The starting design was a 63-residue minibinder against the addiction module toxin RelE from Bacteroidota, and it lay with two helices against a mostly helical patch of the target. All structures here were generated by models, and the effects on binding were predicted from them rather than measured.

Target sequence: MKWKLVMLEEYSGNHASVYSVILNEENGTLYENFIEENLTSFKSEIQDIHKRLVTIGTKTGAREGFFKRYEGKPGDGVCALFDKPNSKLRLYCIRIGNDIVILGGGGPKSKKIKALQEDKKLTKENAIIKKVSAQLTELIKQKDIRYSTDGLKLEGQLEFDDEEQ

Starting binder: MENIKEYKVNGQIFEFDLDEFSSASQIVFFLFKAEERPNLSDEDFIKLYQALLKEFKPYKKRQ

Here is the predicted structure of the unmutated complex.
């Protein structure tokens, strides 16, 4: 698996930086794919996510209350952007303190037995972001990726290719 | 030369400088911002997004 972190400058500000992931040299980030897949059917949910990301970057930072933590392992930073009971979409991400959010993919939530493909989509996107989180953690440990002086940005080798193994 | 594109929706003109977009997520961001003043229908919003995305090719957005 290959990935590259890309800053989403439009959502990044003095309170947090927002990134997403280009997976396997694809033409867009996971967040962009999530938008394209879901905008037509779920415009209001996409708009809510957009507003939250603007708030995170420019006003509040990535407050813990904006995320659900049950989507990954304890301590790996993997979570979902706030996922209300009536929310129709789930967007996985990595949260690093209040300062950095890395957006993965996501999709529609299944409330009933009707959406087996939606469960498979969410399972796949969760597995991807968990892998990215584990690999990112290792790159930070090795100091191949570092935090900027103000702690708001990632610096260094913002890329991973497991074929180098 | 500027890559300015005009779209007329419900009697209002939306003007976009395509050179200001570096990614597809920026298109969505600017459209949500532009929608705040005129309340576009969901259908018109999607049509405008698709038109802008067609003008903004993936390899161009990486410049």
């Amino acid at each position: 698996m290959k990935w590259k972190l890309v800053m989403l400058e439009e959502y990044s500000g003095n309170h947090a930086s927002v990134y997403s992931v280009i997976l396997n040299e694809e033409n867009g980030t996971l967040y962009e794919n999530f938008i394209e897949e879901n905008l037509t059917s779920f415009k209001s949910e996409i708009q809510d996510i957009h507003k939250r990301l603007v708030t995170i970057g420019t006003k509040t930072g990535a407050r813990e209350g904006f995320f659900k933590r049950y989507e990954g392992k304890p301590g790996d930073g993997v979570c979902a952007l706030f996922d209300k009971p009536n929310s129709k979409l789930r967007l996985y991400c990595i949260r690093i303190g209040n300062d950095i959010v890395i957006l993965g993919g996501g999709g529609p939530k299944s409330k009933k037995i009707k959406a087996l493909q939606e469960d498979k989509k969410l399972t796949k996107e969760n597995a991807i972001i968990k892998k990215v989180s584990a690999q990112l953690t290792e790159l930070i440990k090795q100091k191949d990726i570092r935090y900027s002086t103000d702690g708001l940005k990632l610096e260094g080798q913002l890329e991973f290719d497991d074929e180098e193994q | 030369m500027e890559n300015i594109k005009e779209y007329k929706v419900n009697g209002q003109i939306f003007e976009f400088d395509l050179d200001e977009f570096s990614s597809a997520s920026q298109i969505v961001f600017f459209l949500f911002k532009a929608e705040e003043r005129p309340n576009l229908s969901d259908e018109d919003f999607i049509k405008l997004y698709q038109a802008l995305l067609k003008e903004f090719k993936p390899y161009k957005k990486r410049q």

From the binder's first helix, Ser25 hydrogen-bonded to target Glu10 and Glu32, Val28 rested on target Ile35, and Phe29 and Phe32 both met target His50. From the second, Phe45, Ile46 and Tyr49 gathered around target Leu39. Binder Glu35 and Asp42 each formed a salt bridge with target Lys43.

## Variant 1

With F29T and D42Y, the binder ranked lower than the start, which remained the baseline (the best design so far). Phe29 had lain against target Glu10, Tyr11 and His50, while Asp42 paired with target Lys43. No reliable pose emerged, so the cost of losing a ring and a charge can only be inferred.

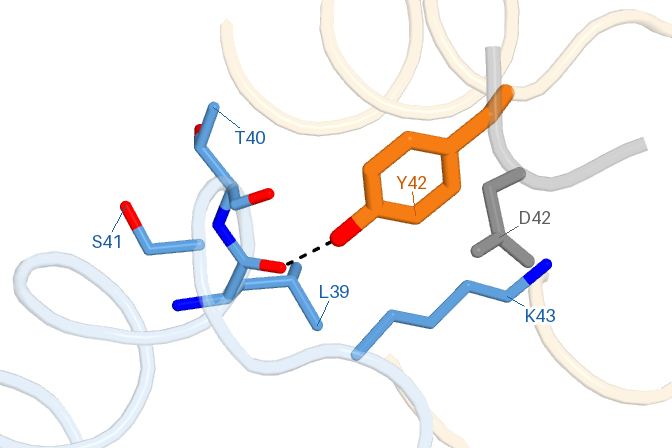
D42Y beside target Leu39, Thr40 and Lys43, with the old side chain gray, the new one orange and target residues blue. The close-ups each come from a single predicted structure, whose polar contacts are dashed; the text counts only contacts that most of the models share.

## Variant 2

D42A and I46H, both in the second helix, underperformed in silico. The complex could not be modelled with confidence. Alanine cannot form a salt bridge with target Lys43, however, and histidine is plausibly a poorer neighbour than isoleucine for target Leu39 and Thr40.

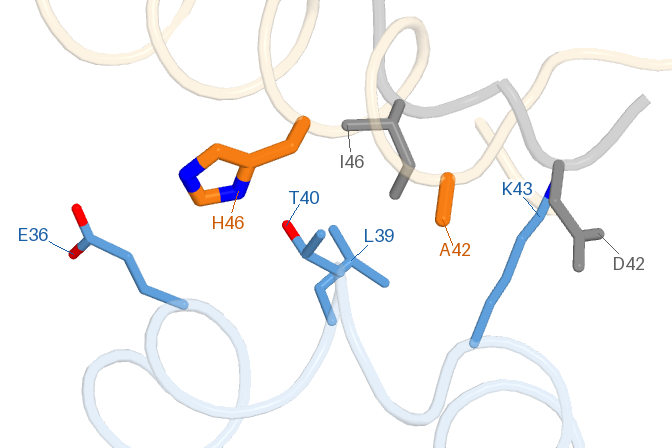
I46H and D42A near target Glu36, Leu39, Thr40 and Lys43.

## Variant 3

Combining S25R with Y49W left the ranking about level, and neither was kept. Arg25 replaced serine's hydrogen bonds to target Glu10 and Glu32 with salt bridges. Trp49 reached beyond target Leu39 to Ile35 and Glu36, although binder Ile46 slipped off that leucine. The effects may have been small, or may have cancelled.

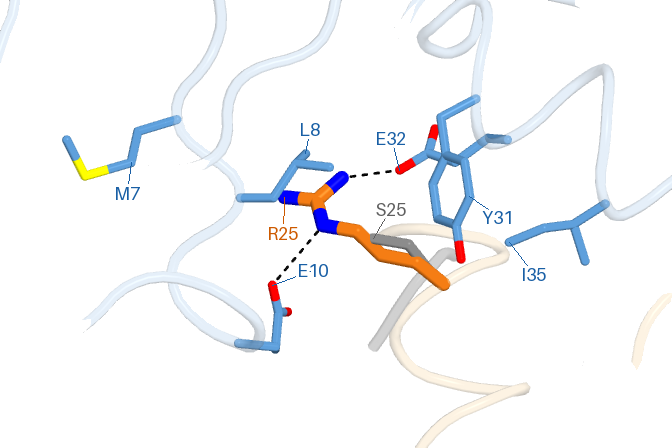
S25R among target Leu8, Glu10, Tyr31 and Glu32.

## Variant 4

S23R plus Q50S ranked lower than the baseline. Binder Ser23, in a loop, had hydrogen-bonded to target Glu32, whereas Gln50 in the second helix only grazed target Thr40. Arginine might seem suited to this acidic patch, but there was no trustworthy pose to explain the result.

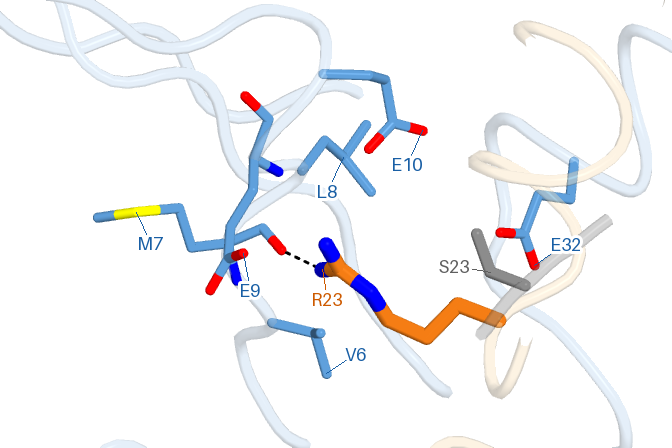
S23R near target Glu9, Glu10 and Glu32.

## Variant 5

The pair F32I and D42S underperformed computationally. Binder Phe32 had spanned target Lys43, Ile46, Gln47 and His50. Isoleucine probably covers less of that surface, and serine lacks Asp42's charge, but the variant's placement was too uncertain to confirm either explanation.

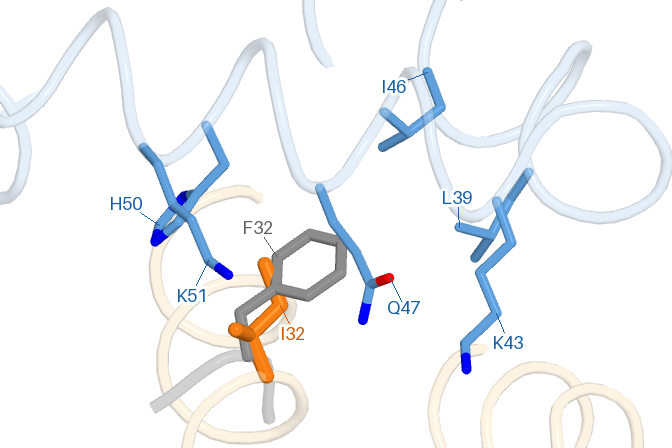
F32I facing target Lys43, Ile46, Gln47 and His50.

## Variant 6

F29Y with Y49W ranked far higher, and both changes entered the baseline. Tyr29 kept phenylalanine's contacts with target Glu10, Tyr11 and His50, a partly polar site that may suit a hydroxyl. The larger ring of Trp49 added target Ile35 and Glu36 to the existing Leu39 contact.

Elsewhere, binder Lys57 gained a salt bridge with target Glu36, while Ser23 and Ser25 lost their hydrogen bonds to target Glu32. Since Y49W had made no net difference alongside S25R, it is tempting to credit Tyr29, but neither change was tested alone.

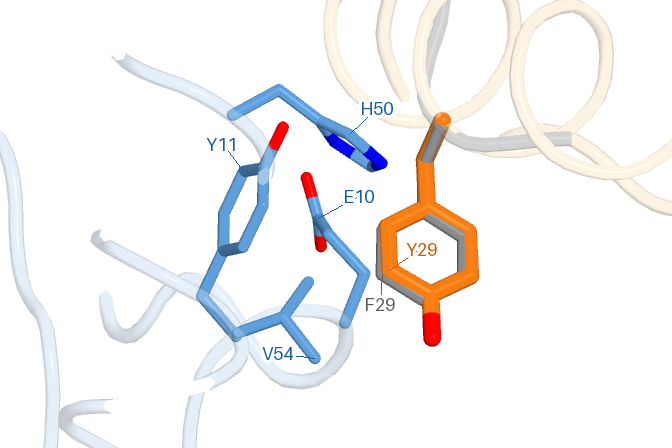
F29Y beside target Glu10, Tyr11, His50 and Val54.

## Variant 7

Adding A24L and A34I in the first helix gave a design that outperformed the new baseline in silico, and both were carried forward. Leu24 retained alanine's packing and backbone hydrogen bond with target Glu32 and extended to target Glu36. Ile34 had no lasting contact with the target.

Binder Val28 also picked up target Leu39, while binder Gln26, Phe32 and Trp49 lost packing against target Glu10, Lys43 and Glu36, respectively. Leucine's longer reach may have helped, though an effect of Ile34 within the binder cannot be excluded.

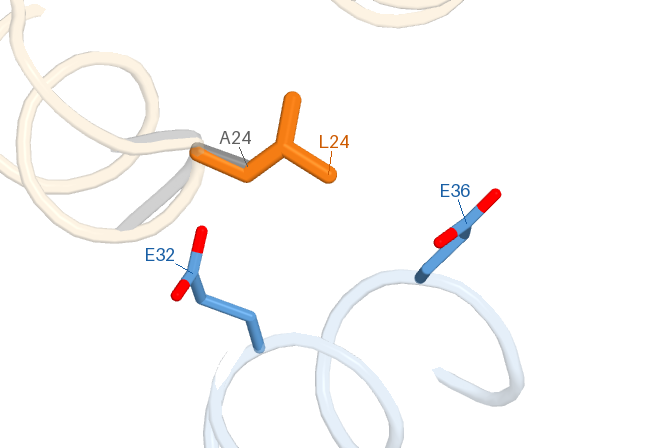
A24L alongside target Glu32 and Glu36.

## Variant 8

The neighbouring changes S25L and Q26H ranked far lower. Ser25 had hydrogen-bonded to target Glu10 and touched Tyr31. Leu25 instead lay against target Leu8, Glu10, Tyr11 and Glu32, with a backbone hydrogen bond to the last. His26 hydrogen-bonded to target Glu10, which glutamine had only brushed, and binder Val28 lost target Leu39. Covering acidic groups with a nonpolar side chain may have cost more than the added packing returned.

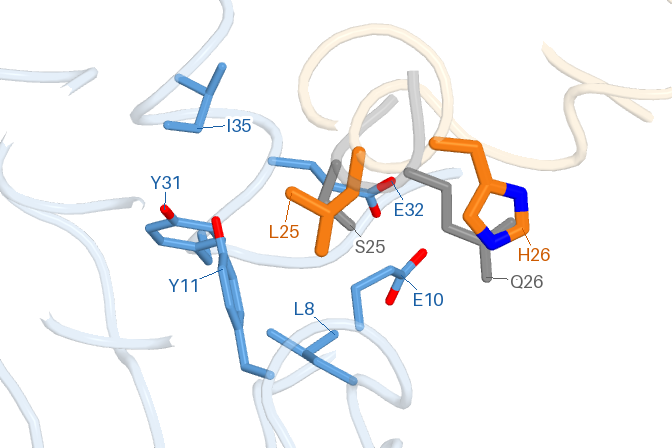
S25L and Q26H near target Leu8, Glu10, Tyr11 and Glu32.

## Variant 9

Paired with V9I, S25L underperformed the baseline in silico. Binder position 9, in the first strand, stayed off the interface, and Leu25 again traded the hydrogen bond to target Glu10 for broader packing. Binder Arg62 gained a salt bridge with target Glu32, but Val28 and Tyr29 lost hold of target Leu39 and Tyr11, respectively.

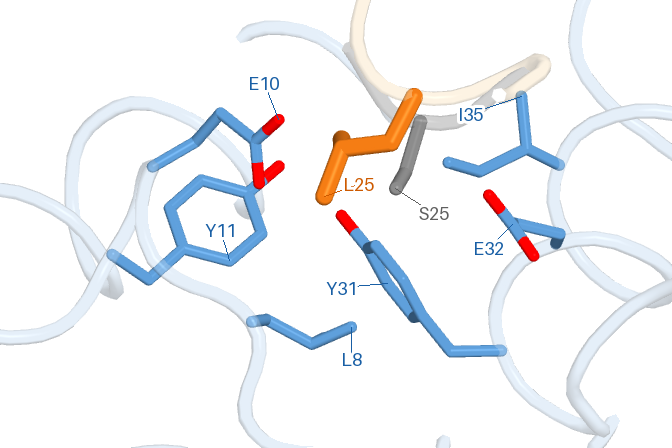
S25L amid target Leu8, Glu10, Tyr11 and Glu32.

## Variant 10

A much lower ranking followed from S25L with E43K. Binder position 43, in the second helix, made no steady target contact with either charge. Leu25 kept target Tyr31 this time but still lacked the hydrogen bond to Glu10. Binder Val28 and Trp49 both came away from target Ile35, and Val28 from target Leu39, suggesting a disturbed hydrophobic centre.

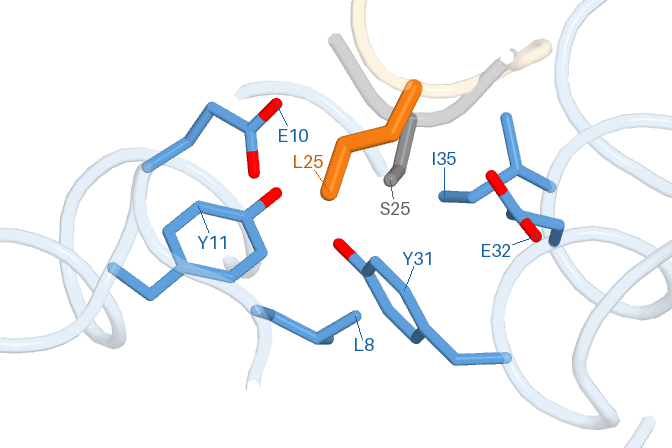
S25L with target Glu10, Tyr31, Glu32 and Ile35.

## Variant 11

E15I and S25L together ranked lower. Binder position 15, in the second strand, lay outside the interface, and Leu25 sat much as in variant 9. Binder Val28, Tyr29 and Trp49 lost target Leu39, Tyr11 and Ile35, respectively, so accommodating leucine again appeared to loosen packing elsewhere.

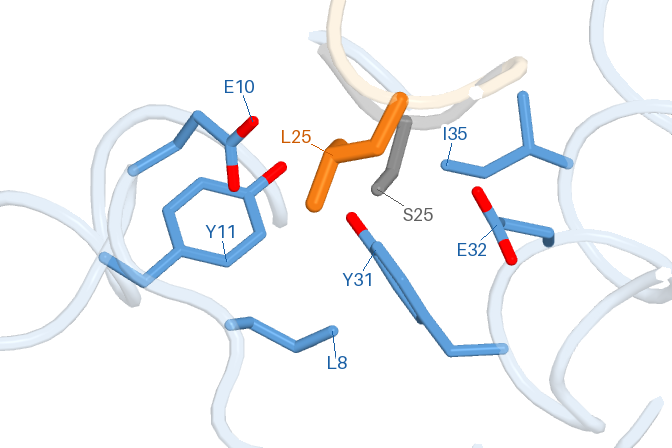
S25L next to target Glu10, Tyr11, Glu32 and Ile35.

## Variant 12

The charge reversals E20K and R62E underperformed in silico. Neither the binder's loop position 20 nor its helical position 62 steadily touched the target, before or after. Binder Lys57 gained packing against target Glu36, so the contacts do not explain the drop.

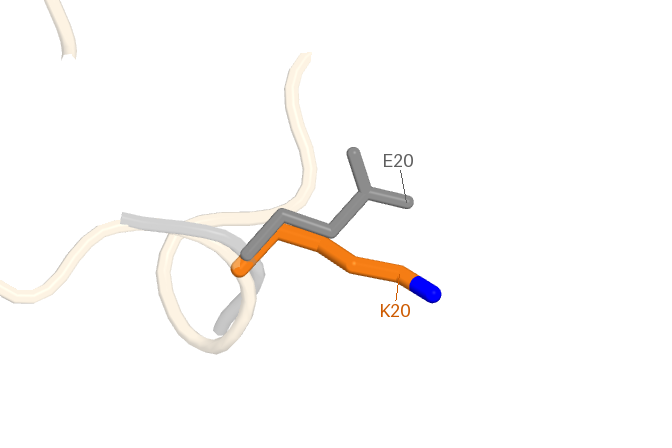
E20K, with no target residue near enough to be drawn.

## Variant 13

The variant carrying Q26H and E55D ranked below the baseline. His26 rested against target Glu10 and made a backbone hydrogen bond to it, where glutamine had hardly reached. Binder position 55, in the second helix, remained out of steady contact. Nothing in these contacts accounts for the decline.

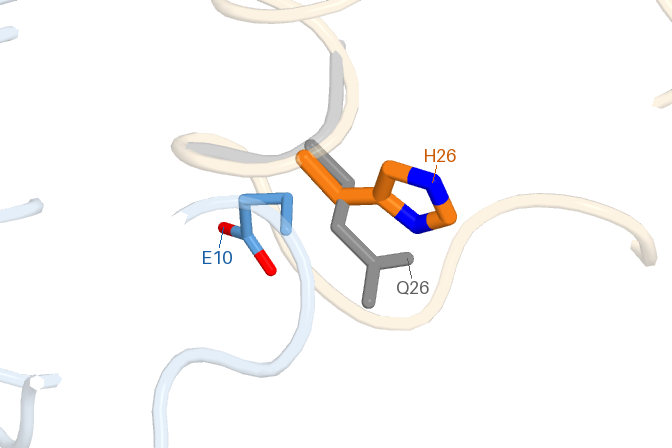
Q26H beside target Glu10.

## Variant 14

L18Y with S25L underperformed by a wide margin in silico. Binder Leu18 was a loop residue outside the interface, and the variant could not be placed reliably. Losing serine's hydrogen bond to target Glu10 may have contributed, as might an effect of tyrosine on the binder's fold.

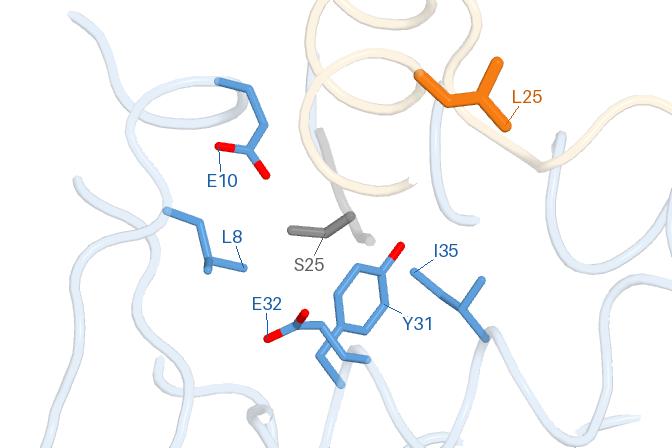
S25L, with the variant laid onto the earlier design's pose, near target Leu8, Glu10, Tyr31 and Glu32.

## Variant 15

Y29L and W49V sent the ranking far lower. Tyr29 had covered target Glu10, Tyr11 and His50, and Trp49 had covered target Ile35 and Leu39. No dependable pose was found, but smaller aliphatic side chains probably could not fill the space those rings occupied.

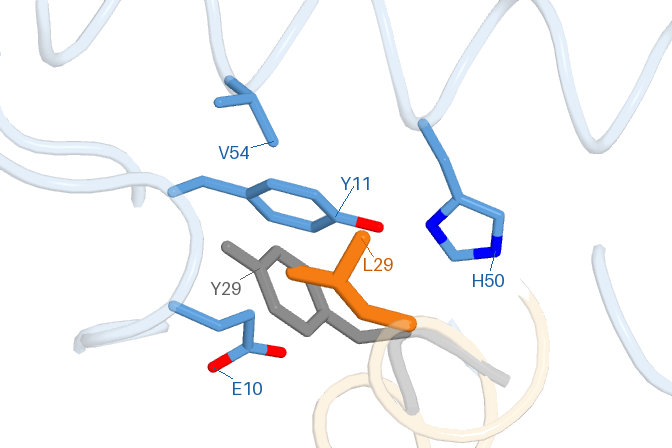
Y29L facing target Glu10, Tyr11, His50 and Val54.

## Variant 16

Q26M plus D42E ranked far below the baseline. Met26 made a backbone hydrogen bond to target Glu10. Glu42 still touched target Lys43 but lost aspartate's salt bridge, suggesting that length matters there as well as charge. Hydrogen bonding to target Glu32 also shifted from the backbone of binder Leu24 to Ser23 and Ser25. Either change could have driven the result.

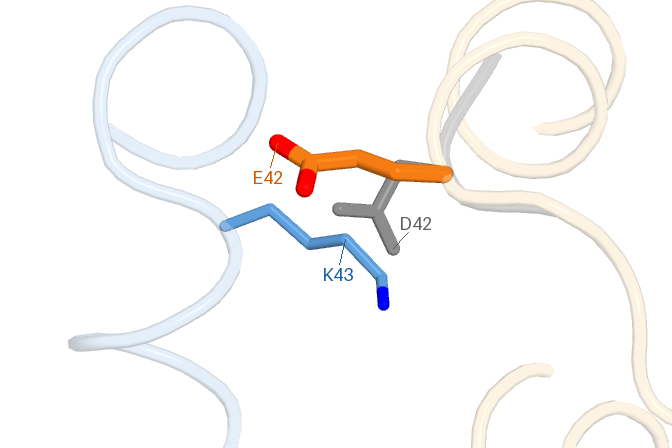
D42E beside target Lys43.

## The overall best and what the target wants

Variant 7, carrying A24L, F29Y, A34I and Y49W, was the best design. It ranked far higher than the start, and its interface was predicted with confidence.

Final binder: MENIKEYKVNGQIFEFDLDEFSSLSQIVYFLFKIEERPNLSDEDFIKLWQALLKEFKPYKKRQ

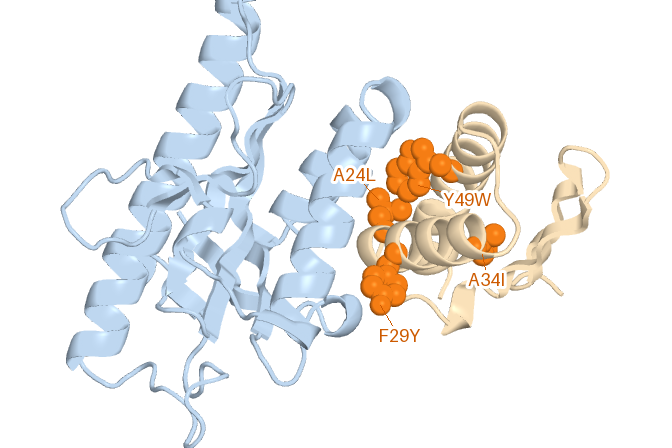
The whole final complex, with the target pale blue, the binder pale orange and side chains that differ from the start as orange spheres.

The predictions favor a hydrophobic centre over target Ile35 and Leu39, supplied by binder Val28, Phe45 and Trp49, with Ile46 alongside and Leu24 and Leu53 against target Glu36. They also favor aromatic rings at binder positions 29 and 32, near target His50. Around that centre, the preferred partners are polar: binder Ser25 for target Glu10, binder Glu35 and Asp42 for target Lys43, and binder Lys57 for target Glu36.

Because changes came in pairs, individual preferences remain inferences. Still, every variant that put leucine at binder position 25, replaced Asp42 or Gln26, or removed an interface ring ranked lower. For predicted binding, those are the changes to avoid, even where the new side chain touches more of the target.